The target is 16S rRNA aminocarboxypropyltransferase from Thermoplasma volcanium.

Target sequence: MTGIYYLYLRQDDPKKATMRKLERFGLAKRVDIKGVGLKLVLTPYADIFLSREDAVLYEKYGLCVIEGSWNKIDSIKSLKFRIERRLPALLAANPVNYGKIGILSSVEATAAALYIIGYWDTAYALLSKFSWGLNFIKLNENPLNEYSTADRSEIKKIEESYFG

Starting minibinder sequence: METKRQKYKKKQIKIAIEQLKDAYKETMANGEEEELKKYMTEEDLKEIEASEDPEEAMSKVLEKHKDVLKKGESKNIVFNFLALLYKLFQQ

A model of the two together, with the target as the first chain:
Amino acid sequence: MTGIYYLYLRQDDPKKATMRKLERFGLAKRVDIKGVGLKLVLTPYADIFLSREDAVLYEKYGLCVIEGSWNKIDSIKSLKFRIERRLPALLAANPVNYGKIGILSSVEATAAALYIIGYWDTAYALLSKFSWGLNFIKLNENPLNEYSTADRSEIKKIEESYFG
Amino acid sequence: METKRQKYKKKQIKIAIEQLKDAYKETMANGEEEELKKYMTEEDLKEIEASEDPEEAMSKVLEKHKDVLKKGESKNIVFNFLALLYKLFQQ
């Protein structure tokens, strides 16, 4: 019953609206700011790294990613969500941003979070809806596996060992 | 002794070459070949596919097109794969 949600900030490029595609398959649900509540929010502005320790929060409250253009995402920089986490560095595998550090599509960010907290089957299921989706796990296999077995305090060191 | 980053780089090169080959073929099947050939020709792809050493073949292809890669900021799908590979071979 644990849910996957997205906060929509308007995305005009359909190639980048990956969570809306997942919603059409019944795999994600749109929420507005009022509906975020205690959901675990993925945001690049969080001070705390996502780690396997967050599985309990995901199981209780669900996971929420932000889908929108980066121009509009910058406007949420001053917002503070009740529970927010930042992903460690990973490479995008979607063709538009292939190989770029940290410029993940929304589905890649969602799948990374699920993988790190131990929900590997769910991560694969989401990514499988995209022809390039499973490339993400293969490209990032080593850091993803290490992040997923690490305590929160170890995440930065692992990130540095792969990405500098 | 080989570092963790060096081992991962070797794995990334192999994976990126395979993912590039798939992306190239998909783009060609969609009829977008003129934009692709600016960065990598079908002959380049055939050389990589036929080679017993795909990493060496890829290195030669990158050297052949290095001037275009150095100038490029592109939303071309194939360019992104080549740019990552170019960076990985220089590390």

Every structure and binding outcome here comes from computation, and none from measurement.

What does the binder substitution R5->K, in helix 1, do to the starting design?

Result: The mutant is predicted to bind worse, though with some doubt. Arginine hydrogen-bonds to the backbone of target E160, while lysine bonds to that of G164. Nearby contacts are both gained and lost, so no single cause stands out. The starting sequence remains the working design.

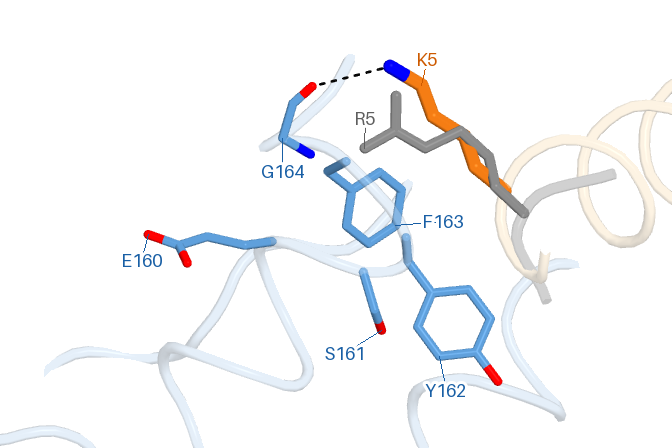
Binder R5->K beside target E160 through G164, with the old side chain gray, the new one orange and target residues blue. Throughout, dashed lines are the polar contacts of just the one model drawn; the description keeps to bonds found in a majority of the models.

What happens with K4->S, one position earlier in the binder?

Result: The modelled interface deteriorates sharply. K4 forms a salt bridge with target E146 and lies against target Y162. A short, neutral serine cannot supply that charge pairing, which may explain the drop, but the mutant cannot be placed reliably on the target, so its contacts are unknown. K4 stays.

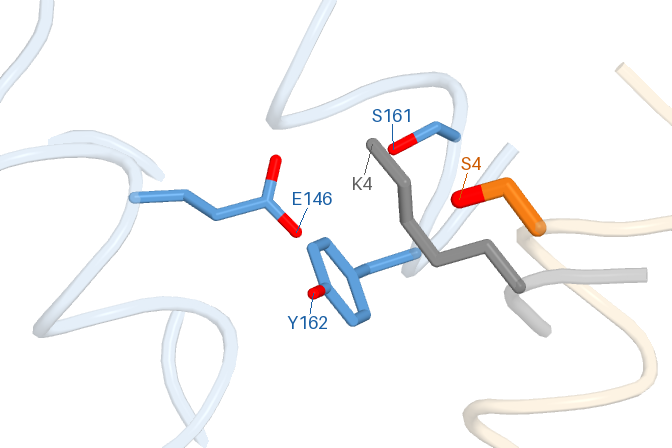
Binder K4->S with target E146, S161 and Y162.

How does the binder fare with F81->Y, which adds a hydroxyl to a ring in helix 5?

Result: It is predicted to bind better. Both rings rest against target Y98, and no new hydrogen bond appears, so the contacts do not explain the gain. Y81 enters the working design.

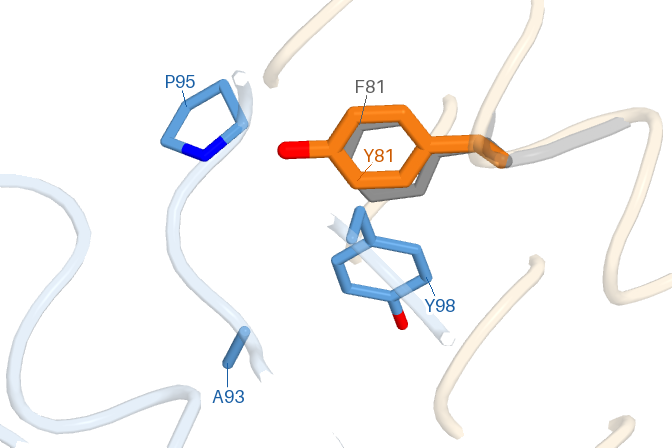
Binder F81->Y with target A93, P95 and Y98.

Back in helix 1, what is the effect of K4->T?

Result: The modelled interaction gets weaker. Threonine keeps lysine's contacts with target S161 and Y162 but loses E146 and the salt bridge. Since serine also fares worse here, the likely lesson is that this position needs a positive charge with enough reach to meet the glutamate. The working design keeps K4.

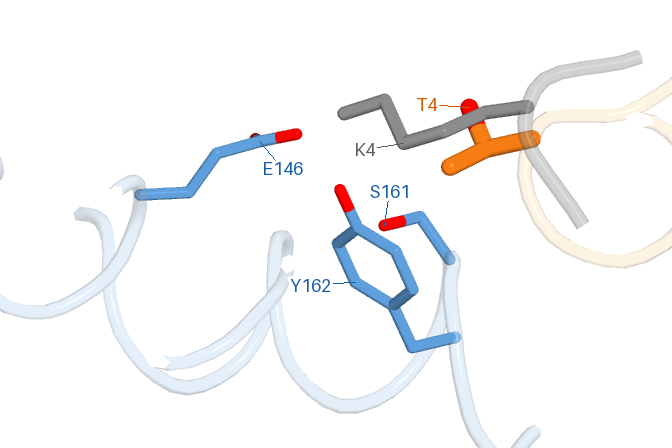
Binder K4->T next to target E146, S161 and Y162.

How does R5->K behave now that the binder carries Y81?

Result: Predicted binding is about the same. The hydrogen bond again moves from the backbone of target E160 to that of G164, and lysine also leans on target Y162. One long, positive side chain seems able to stand in for the other here. R5 is retained.

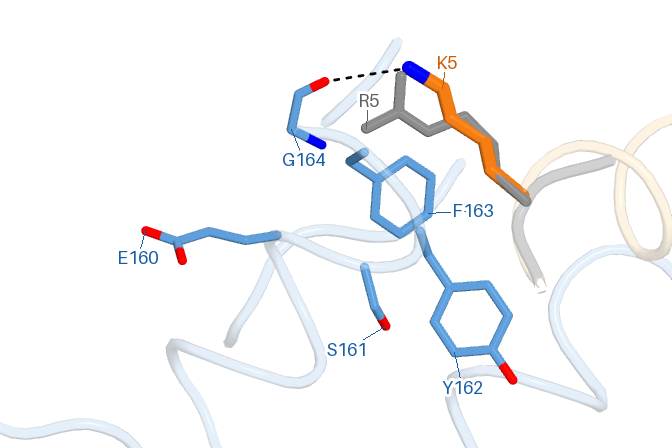
Binder R5->K alongside target E160, Y162 and G164.

What follows from Q19->S, further along the binder's helix 1?

Result: The mutant is predicted to bind far worse. Glutamine hydrogen-bonds to target Y98 and fits against both Y98 and N135, whereas serine only grazes N135. Elsewhere, binder I15 loses target L139, and binder N80 loses its hydrogen bond to the backbone of target V96. Serine is polar but presumably too short to span this gap. Q19 stays.

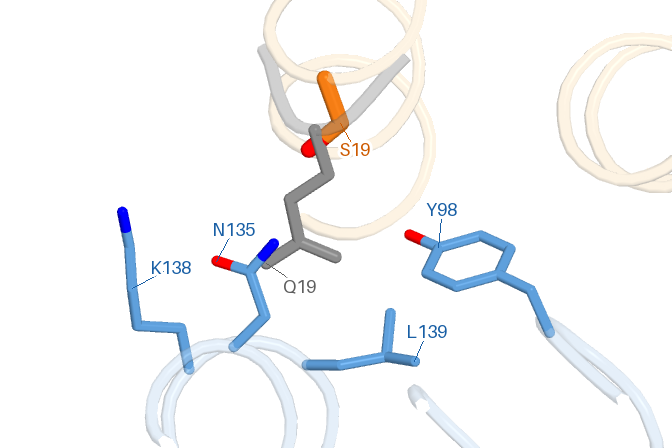
Binder Q19->S with target Y98, N135, K138 and L139.

And what about Q19->H, which puts a polar ring in the same place?

Result: The modelled interaction probably gets weaker. Histidine preserves the hydrogen bond to target Y98 and the contacts with Y98 and N135, so the local picture offers no explanation. The cost may lie at binder K11, which loses its salt bridge to target E141 and its hydrogen bond to target N142. The substitution is not adopted.

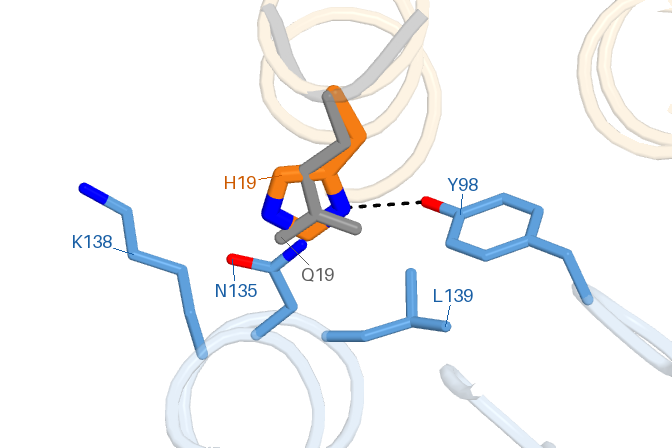
Binder Q19->H among target Y98, N135, K138 and L139.

What does Q12->L do, exchanging an amide for a hydrocarbon side chain in helix 1?

Result: The modelled interface improves. Glutamine only brushes target L91 and L139, while leucine settles against both, and binder Y8 gains contact with target F163. The two target leucines offer no side-chain partners for an amide, so covering them with a nonpolar residue plausibly accounts for the gain. L12 is carried forward.

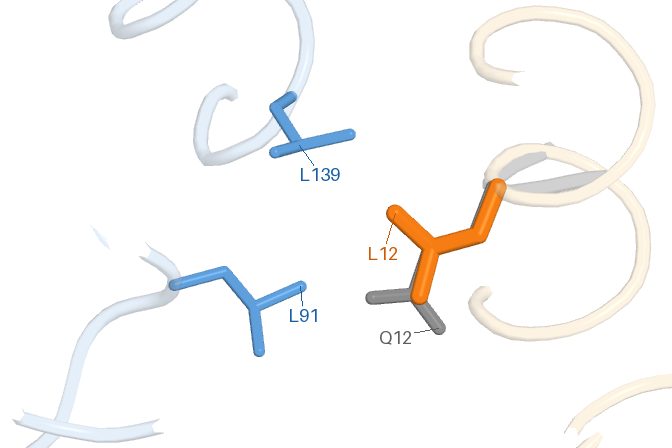
Binder Q12->L with target L91 and L139.

How does the interface respond to L84->F in the binder's helix 5?

Result: The modelled interaction gets slightly stronger. Phenylalanine keeps leucine's contacts with target Y98 and G99 and also reaches L91, which binder L12 already touches. The larger ring appears to extend a hydrophobic patch shared by the two helices. F84 joins the working design.

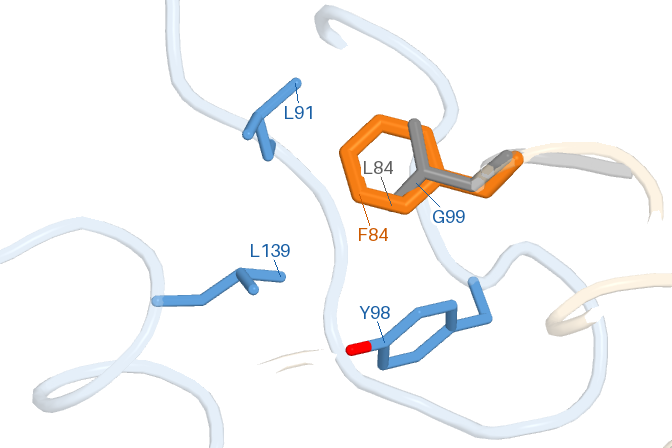
Binder L84->F with target L91, Y98, G99 and L139.

With L12 and F84 in the binder, what does R5->K do?

Result: The modelled interaction is essentially unchanged. Arginine now just rests against target Y162. Lysine does so too, adding contact with target F163 and a hydrogen bond to the backbone of G164. Extra contacts, then, need not improve a prediction. The working design keeps R5.

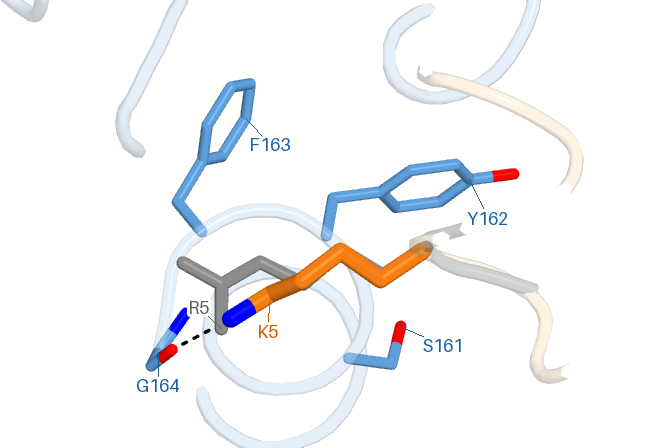
Binder R5->K near target S161, Y162, F163 and G164.

What comes of N80->A, which trims a helix 5 side chain to a methyl group?

Result: The mutant is predicted to bind worse. Asparagine hydrogen-bonds to the backbone of target P95 and V96, while alanine makes only glancing contact with P95 and Y98. Binder A16 and Q19 also lose their packing against target Y98, as does binder Y81 against P95. This suggests that the amide holds the target loop in register for its neighbours. N80 stays.

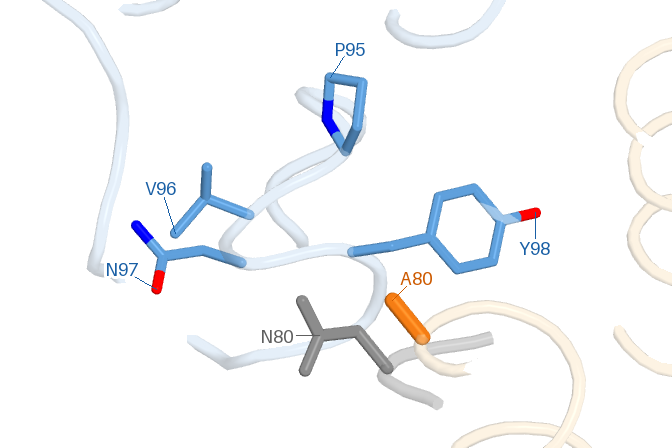
Binder N80->A beside target P95, V96, N97 and Y98.

How does a negative charge in helix 1 fare, through Q19->D?

Result: The mutant is predicted to bind about as well as the working design. Aspartate keeps glutamine's contacts with target Y98 and N135, including the hydrogen bond to Y98, and adds a hydrogen bond to N135. Unlike serine, it is apparently long enough to do the job, and binder K11 keeps the partners it loses with histidine. With no clear gain, Q19 remains.

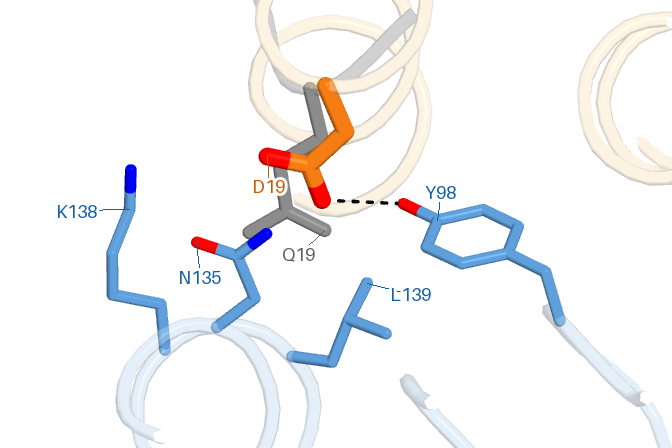
Binder Q19->D with target Y98, N135, K138 and L139.

What happens when Y8->N replaces a ring in helix 1 with a small amide?

Result: The modelled interface holds roughly steady. Tyrosine hydrogen-bonds to the backbone of target L139 and lies against N142, P143, Y162 and F163. Asparagine keeps the Y162 contact and hydrogen-bonds to N142. That bond may offset the lost packing, though the contacts do not fully explain the tolerance. Y8 is kept.

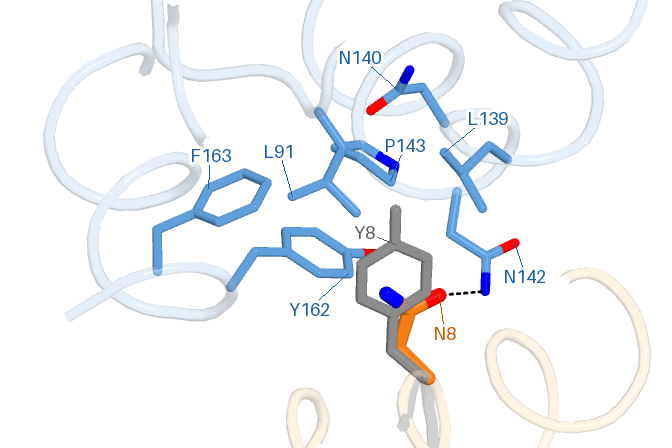
Binder Y8->N with target residues including L139, N142, P143, Y162 and F163.

What is the effect of F84->K, which places a flexible, positive side chain in helix 5?

Result: The modelled interaction gets much weaker. Lysine touches target G99 and hydrogen-bonds to its backbone, but gives up the ring's contacts with L91 and Y98. Contacts in helix 1 shift too: binder Y8 trades its hydrogen bond to target L139 for one to N140, and binder K11 loses its salt bridge to target E141. A charge probably suits this hydrophobic patch poorly, since leucine and phenylalanine both fare better. F84 stays.

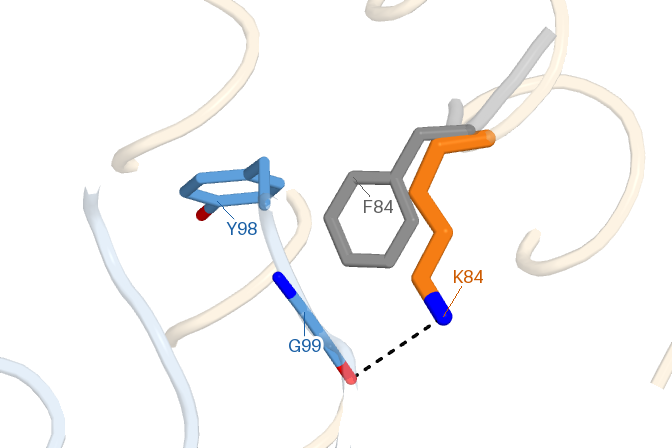
Binder F84->K with target Y98 and G99, the old binder superimposed on the new pose.

The best design overall carries F81->Y, Q12->L and L84->F. It is predicted to bind far better than the starting design, and its interface is modelled with confidence.

Final sequence: METKRQKYKKKLIKIAIEQLKDAYKETMANGEEEELKKYMTEEDLKEIEASEDPEEAMSKVLEKHKDVLKKGESKNIVFNYLAFLYKLFQQ

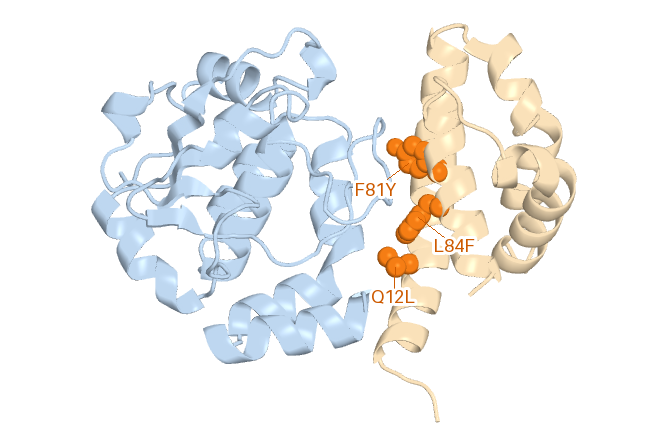
The whole final complex, with the target pale blue, the binder pale orange and the side chains that differ from the start as orange spheres.

On this target, the predictions favor a hydrophobic centre flanked by polar anchors, presented by binder helices 1 and 5. At the centre, they prefer leucine at binder position 12 against target L91 and L139, and a nonpolar residue at 84, where phenylalanine has a slight edge over leucine. At binder position 81, beside target P95 and Y98, they prefer tyrosine to phenylalanine.

The favored anchors are a lysine at binder position 4 to pair with target E146, an asparagine at 80 to bond to the backbone of target P95 and V96, and a glutamine or aspartate at 19 to reach target Y98. Binder positions 5 and 8 look more forgiving: in the improved design, lysine and asparagine respectively change predicted binding little. The predictions argue against short, neutral residues at 4, alanine at 80, serine and probably histidine at 19, and lysine at 84.